An isoleucine stands out between an arginine and a lysine in a loop of the target, an HTH arsR-type domain-containing protein from Methanobrevibacter. The surface considered here includes that loop, the lysine-rich helix after it, and two strands with the loop that joins them.

Target sequence: MEEELIEVISIVQSSENIEKILNYLENRIKTPTKIAKALNLSQANVSRTLKKLMKYGLVEILNPSVKVGRLYTITDLGKKALYYAKK

The starting design is a helical minibinder of 85 residues: MSDLEEAREIIKSLREYARNGGKNGATEEVKRFGRKLDKESKDPEVRRTARVSIRAAEQLDEDFDEEDAFGLISMLQILEKLLEQ

Folding the sequences together gives this model.
Amino acid sequence: MEEELIEVISIVQSSENIEKILNYLENRIKTPTKIAKALNLSQANVSRTLKKLMKYGLVEILNPSVKVGRLYTITDLGKKALYYAKK
Amino acid sequence: MSDLEEAREIIKSLREYARNGGKNGATEEVKRFGRKLDKESKDPEVRRTARVSIRAAEQLDEDFDEEDAFGLISMLQILEKLLEQ
Repeated sequence: MEEELIEVISIVQSSENIEKILNYLENRIKTPTKIAKALNLSQANVSRTLKKLMKYGLVEILNPSVKVGRLYTITDLGKKALYYAKK
Repeated sequence: MSDLEEAREIIKSLREYARNGGKNGATEEVKRFGRKLDKESKDPEVRRTARVSIRAAEQLDEDFDEEDAFGLISMLQILEKLLEQ
């Protein structure tokens, strides 16, 4: 198992909120507002968590040049990390 | 109609779609155009952006939301810029 993959599996396992957000985005493309509503999390929590997930390459913004309507989705690495974190 | 012109027409349709609470066929236009680009374009960025646009259009069909519609407009604008090159 690649060193990068091991690290991101640990990151997913470190927080229930990370796992919840990745699960929600596995087949969805959503704004932070929609993620916060769907998961009953604060906007601040979702924002901080998404920044961390982008740093580790687990999510990405699909339309980064906009101020309103930024769409987040899980990456292939994020899907792998989520899969192995649940085992 | 060129792909660039088609992207611009779909952006116009999407703006109406967003204003009217999802009451035209703009998302179907996106999916048809996106499938065409994904199949035919030699630019991997065009193909990827097309696939994302299709998925976003499908989600709007399930549950309309104005903010999500603006997101889709933005994806089509990215396609437009890629096609201008």

All structures and outcomes below come from a computer model of the interface, so they are predictions rather than measurements. Each mutant is made from the best design so far, called the baseline, and compared with it. Changes always refer to the binder.

## Mutant 1: Position 55

R55Q replaces a long, positively charged side chain in the binder's third helix with a shorter, neutral amide. The starting design has no reliable placement on the target, so Arg55 has no known partner. The mutant ranks about the same and is not kept. Its placement is equally uncertain, leaving no contacts to interpret.

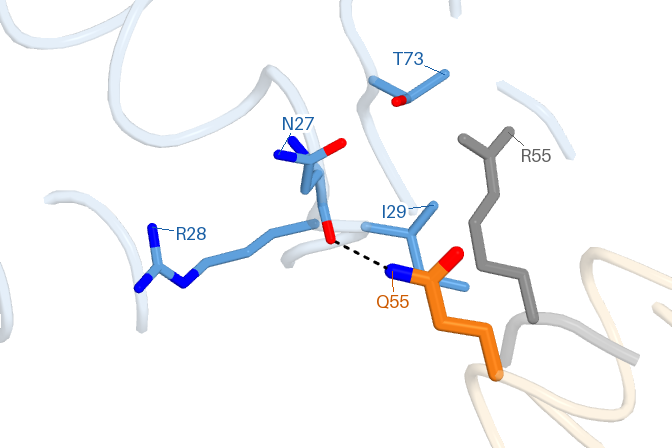
R55Q near target Asn27, Arg28, Ile29 and Thr73, with the old side chain in gray, the new one in orange and target residues in blue. In every panel, a dashed line is a polar contact in that particular model; the text goes by what most predictions agree on, which may be fewer bonds.

## Mutant 2: Positions 55, 65 and 68

R55G+D65E+D68N removes the side chain at 55, lengthens an acid in the loop after helix 3, and neutralizes an acid in helix 4. None of the original residues has an assignable contact. This combination ranks worse. The complex remains poorly defined, and the loss cannot be traced to any one change.

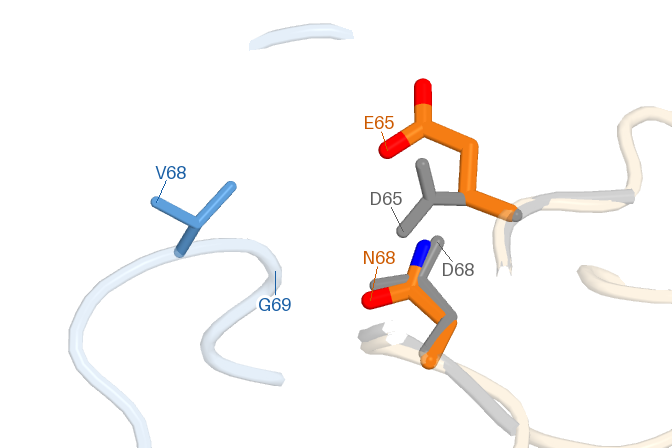
D68N and D65E with target Val68 and Gly69, the old binder superimposed on the new pose.

## Mutant 3: Position 78

I78W puts a large indole ring in helix 4, in place of an isoleucine whose partners are not yet established. The result is a predicted loss. The model still cannot settle on an arrangement of the two proteins, so extra hydrophobic bulk here has evidently not anchored the binder.

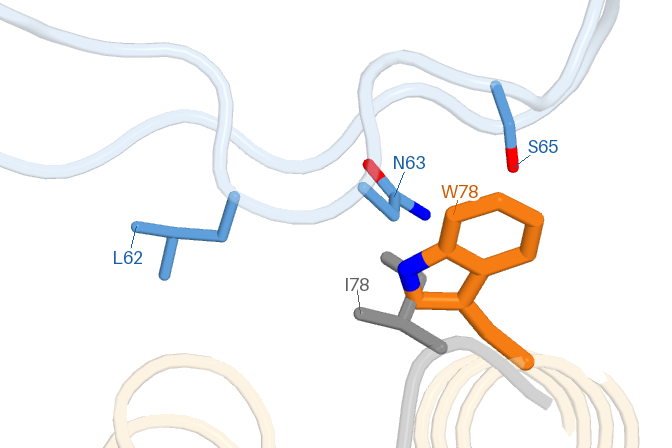
I78W with target Leu62, Asn63 and Ser65.

## Mutant 4: Positions 67, 75 and 78

E67D+M75Y+I78W shortens an acid and introduces two aromatic rings along helix 4, again at positions without defined contacts. The mutant ranks lower, and the starting design remains the baseline. No dependable pose emerges. Since I78W is unfavorable alone, this result says little about its two companions.

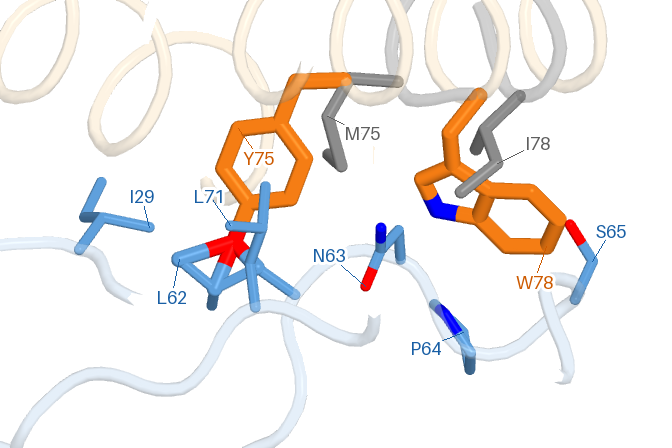
M75Y and I78W with target Ile29, Leu62, Asn63, Pro64, Ser65 and Leu71.

## Mutant 5: Position 68

D68G strips the side chain from binder Asp68 in helix 4, which has no identified partner. Predicted affinity increases, and this mutant becomes the baseline.

The binder now takes up a defined position, with Gly68 just grazing target Thr31. Glycine usually destabilizes a helix, but having no side chain lets a backbone approach another surface closely. A likely explanation is that the aspartate, through its bulk or its buried charge, obstructed that approach.

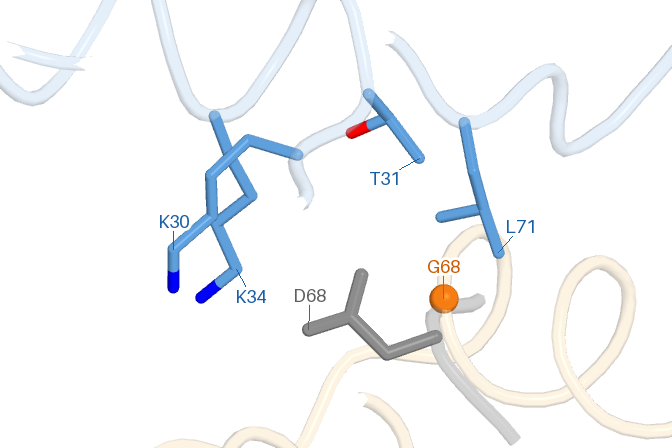
D68G with target Lys30, Thr31, Lys34 and Leu71.

## Mutant 6: Position 48

R48N shortens and neutralizes binder Arg48 in helix 3, which forms a salt bridge with target Glu60. The ranking is essentially unchanged, and the arginine stays.

Asn48 makes no lasting contact, and binder Arg55 also loses its hydrogen bond to the backbone of target Asn27. The salt bridge seems to contribute little, as is common when water competes for both charges.

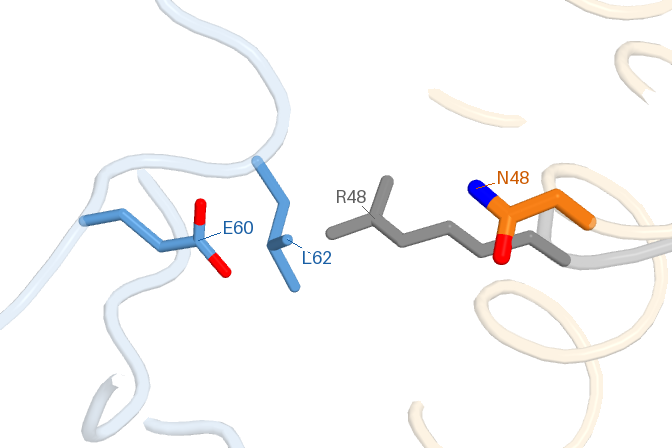
R48N with target Glu60 and Leu62.

## Mutant 7: Position 55

R55Q is now made in the design carrying Gly68. Here binder Arg55 lies against target Ile29 and donates a hydrogen bond to the backbone of target Asn27. The mutant is predicted to bind better and is carried forward.

Gln55 keeps the Ile29 contact without that hydrogen bond. Binder Ser74 trades its hydrogen bond to target Asn63 for simple packing, and binder Asp65 eases away from target Lys34. These contacts do not explain the gain, though removing a positive charge near target Arg28 and Lys30 may help. The same change was neutral in mutant 1, so its value appears to depend on the binder already being seated.

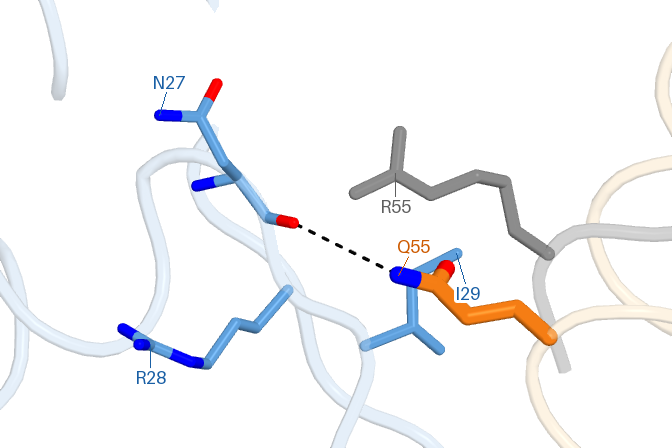
R55Q with target Asn27, Arg28 and Ile29.

## Mutant 8: Position 77

Q77E adds a negative charge to helix 4, where binder Gln77 has no persistent contact with the target. Predicted binding holds level, and the change is not adopted. Glu77 also finds no partner, suggesting that an acid gains little from the target's lysines when it lies out of their reach.

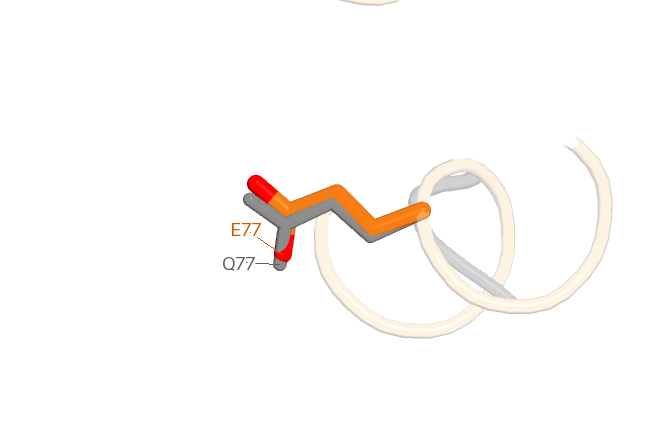
Q77E, with no target residue close enough to show.

## Mutant 9: Positions 59, 65 and 68

Q59S+D65N+G68A alters helix 3, the following loop and helix 4. Binder Gln59 hydrogen-bonds to the backbone of target Ile29 and to target Lys30, against which it also packs. Binder Asp65 brushes target Thr33 and Lys34, while Gly68 lies by target Thr31. The predicted loss is large.

The binder no longer has a well-defined pose. Serine may be too short to replace glutamine, asparagine lacks the charge that complements lysine, and alanine adds a methyl group where space may be tight. Any of these could be responsible.

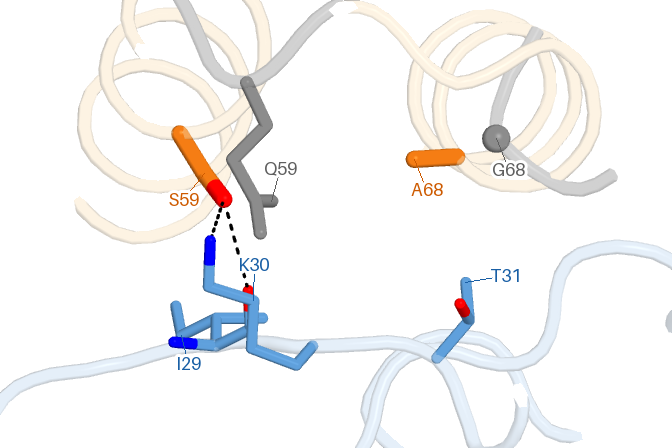
Q59S and G68A with target Ile29, Lys30 and Thr31.

## Mutant 10: Position 62

E62D shortens binder Glu62 in helix 3 by one methylene group. The glutamate has no stable partner on the target. The two designs rank alike, so the baseline stands. Asp62 makes no steady contact either, and with the charge preserved, the interface probably sees little difference.

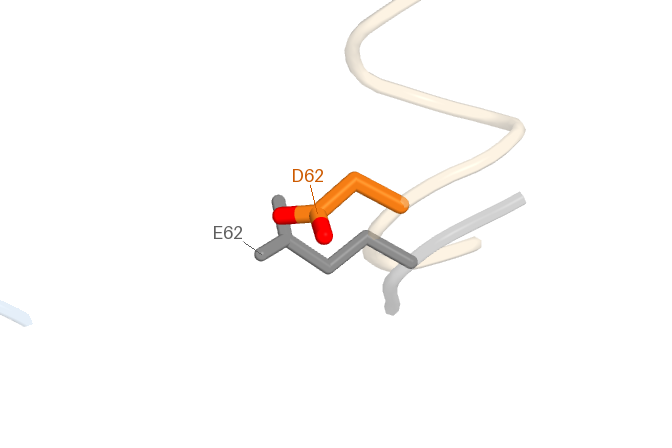
E62D, with no target residue within drawing distance.

## Mutant 11: Position 78

I78D exchanges a hydrophobic side chain for a short acid in helix 4, where binder Ile78 rests against target Asn63. Predicted affinity decreases sharply.

Asp78 only skims target Ser65. Although binder Asp65 now packs against target Lys34, distant contacts disappear: the Arg48 salt bridge to target Glu60, the Gln59 hydrogen bond to the target's Ile29 backbone, and the backbone hydrogen bond from binder Asp63 to target Lys34. Ile78 therefore seems to help seat the whole binder. With tryptophan also unfavorable in the starting design, a medium-sized aliphatic residue looks the best fit.

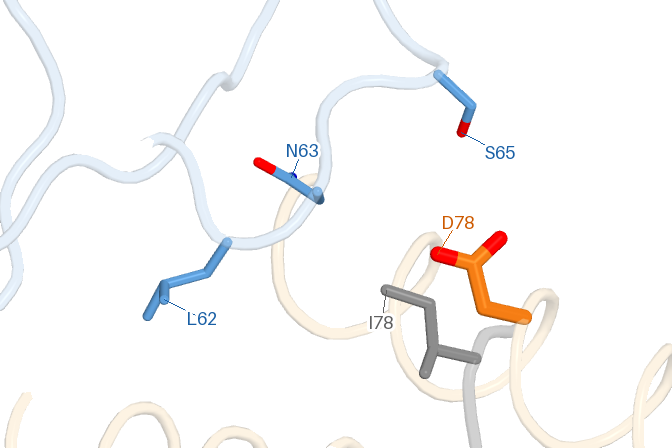
I78D with target Leu62, Asn63 and Ser65.

## Mutant 12: Positions 23, 55 and 74

K23M+Q55R+S74Q replaces a loop lysine that has no steady target contact, restores arginine where Gln55 meets target Ile29, and enlarges Ser74, which packs against target Asn63 from helix 4. The mutant ranks far lower.

The binder shifts on the target. Met23 has no partner, Arg55 still meets Ile29, and Gln74 reaches target Val66 and the backbone of target Lys67. Binder Asp63 gains a salt bridge to target Lys30, and Asp65 packs against target Lys34, but the Arg48 salt bridge and the Gln59 hydrogen bonds are lost. The larger residue at 74 may displace the binder, although the return of arginine could also contribute.

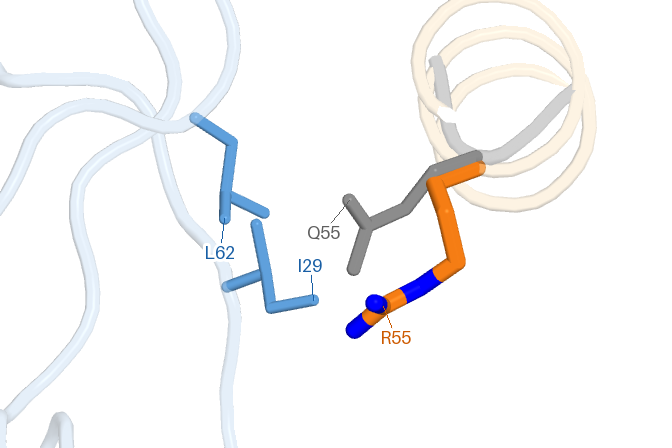
Q55R with target Ile29 and Leu62, the old binder overlaid on the new pose.

## Mutant 13: Position 55

Q55F places an aromatic ring where binder Gln55 contacts target Ile29. This mutant is predicted to bind worse.

Phe55 spreads across target Asn27, Arg28 and Ile29, and binder Ser74 regains its hydrogen bond to target Asn63. However, binder Gln59 loses its hold on target Lys30, and the backbone of binder Asp63 loses its bond to target Lys34. The rigid ring probably gains local contact at the expense of the fit farther along the helix.

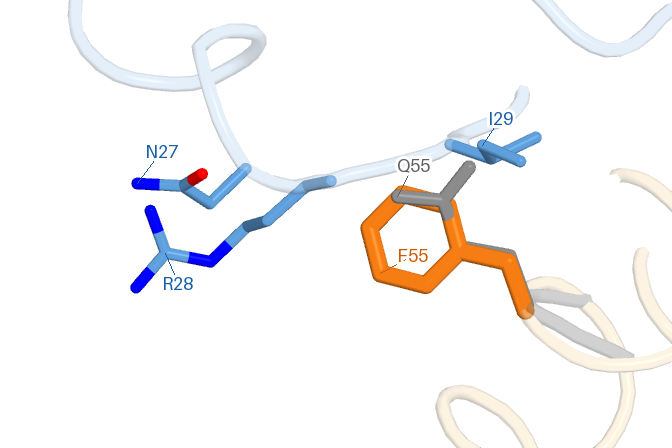
Q55F with target Asn27, Arg28 and Ile29, the old binder superimposed on the new pose.

## Mutant 14: Position 59

Q59M substitutes a nonpolar side chain of similar length for binder Gln59, which packs against target Lys30 and hydrogen-bonds to it and to the Ile29 backbone. The predicted gain is large, and the mutant becomes the new baseline.

Met59 packs against target Lys30, Lys34 and Leu71, while binder Glu62 picks up a salt bridge with Lys30. Lysine is charged only at its tip, and its hydrocarbon stem can line a hydrophobic pocket. Flexible methionine probably fills the space between these stems and the leucine, which is worth more than the hydrogen bonds it gives up.

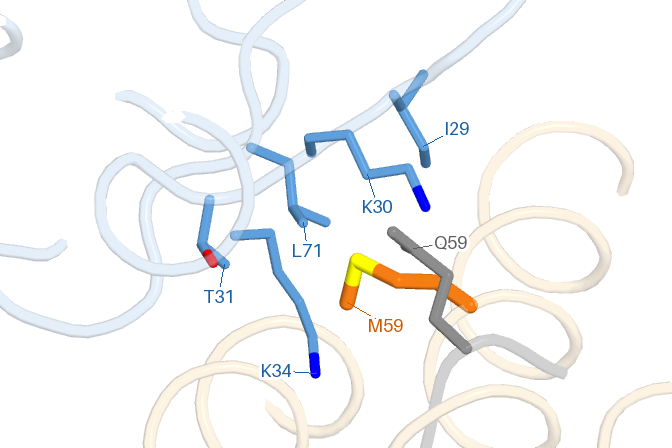
Q59M with target Ile29, Lys30, Thr31, Lys34 and Leu71.

## Mutant 15: Positions 7, 25 and 62

A7I+G25K+E62D changes Ala7 in helix 1 and Gly25 in a loop, neither in steady contact with the target, and shortens the acid that now pairs with target Lys30. The mutant ranks higher, and all three changes are kept.

None of the new residues contacts the target consistently, and the salt bridge from position 62 is gone. The contacts thus offer no explanation. An effect on the binder's own fold is possible, but no single change can be credited.

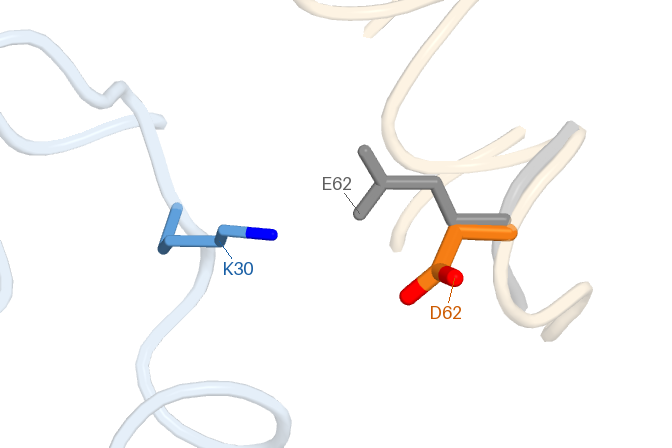
E62D with target Lys30.

## Mutant 16: Position 64

F64M replaces binder Phe64, which sits in the loop between helices 3 and 4 and lightly touches target Lys34. Predicted affinity decreases.

Met64 has no stable target contact, although binder Met59 now packs against target Thr31 and binder Glu67 hydrogen-bonds to it. The lost contact is so light that the ring may matter mainly for supporting the loop, which carries Asp63 and Asp65.

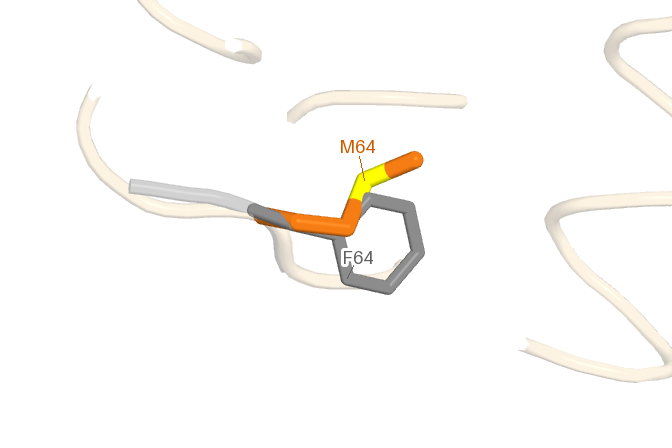
F64M, with no target residue near enough to appear.

## Mutant 17: Position 74

S74L introduces a branched hydrophobic side chain where binder Ser74 makes glancing contact with target Asn63 and Val66. The mutant ranks much worse.

The model can no longer place the binder with confidence. Leucine might seem a good partner for valine, but there is probably too little room. The shift seen with glutamine in mutant 12 is consistent with a size limit here.

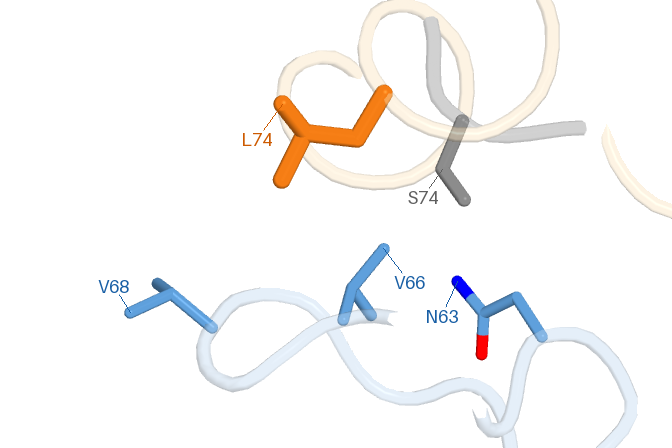
S74L with target Asn63, Val66 and Val68.

## Mutant 18: Position 68

G68E returns an acid to the position where binder Gly68 grazes target Thr31. A large predicted loss follows.

Once again the pose is undefined, despite the nearby target lysines that might attract a glutamate. Aspartate, glutamate and, in combination with other changes, asparagine and alanine have all accompanied uncertain placement. The simplest reading is that this position has no room for a side chain.

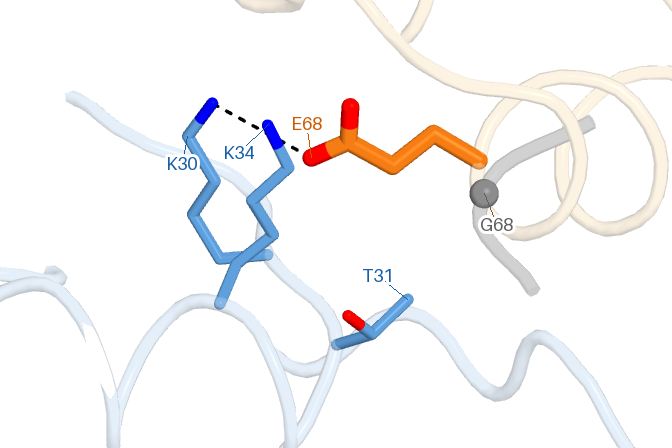
G68E with target Lys30, Thr31 and Lys34.

## Mutant 19: Positions 55, 56 and 76

Q55W+A56L+L76M enlarges two neighbors in helix 3 and swaps a leucine in helix 4. Binder Gln55 packs against target Ile29, Ala56 just reaches target Ile29 and Leu71, and Leu76 has no regular target contact. The mutant is predicted to bind far worse and is discarded.

No reliable pose remains. Crowding around Ile29 is a plausible cause, in keeping with the loss from Q55F, but the individual effects are not separated.

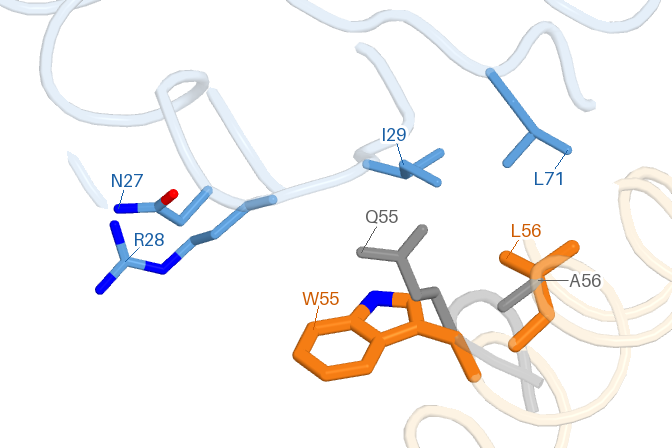
Q55W and A56L with target Asn27, Arg28, Ile29 and Leu71.

## What the target asks of a binder

The best design is mutant 15, which carries A7I+G25K+R55Q+Q59M+E62D+D68G. It ranks far above the starting design and has a confidently predicted interface.

Its sequence is: MSDLEEIREIIKSLREYARNGGKNKATEEVKRFGRKLDKESKDPEVRRTARVSIQAAEMLDDDFDEEGAFGLISMLQILEKLLEQ

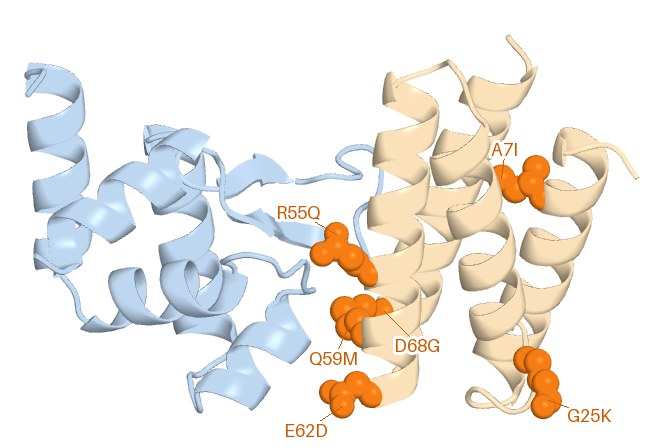
The final complex, with the target in pale blue, the binder in pale orange and side chains that differ from the start as orange spheres.

The predictions favor a core of moderately sized, mostly nonpolar side chains. From helix 3, Val52 packs against target Ile29 and Leu62, neutral Gln55 meets Ile29, and Met59 lies among target Lys30, Lys34 and Leu71. From helix 4, Phe70 contacts target Val68, Met75 covers target Leu62, Asn63 and Leu71, and Ile78 rests on Asn63. Of these, methionine at 59 has the strongest support from a single change, while Val52 and Phe70 are never varied.

Polar contacts border this core. Binder Asp63 and Asp65 form salt bridges with target Lys34, and Asp63 also pairs with target Lys37 and bonds to Lys34 through its backbone. Binder Glu67 packs against target Thr31 and hydrogen-bonds to Thr33. The salt bridge from binder Arg48 to target Glu60 appears dispensable.

Equally, the predictions favor leaving room for the proteins to meet, with glycine at binder position 68 and a small residue such as serine at 74, and they favor keeping Phe64 in the loop. They argue against arginine or an aromatic ring at 55, an acid or tryptophan at 78, and added bulk at 68 or 74.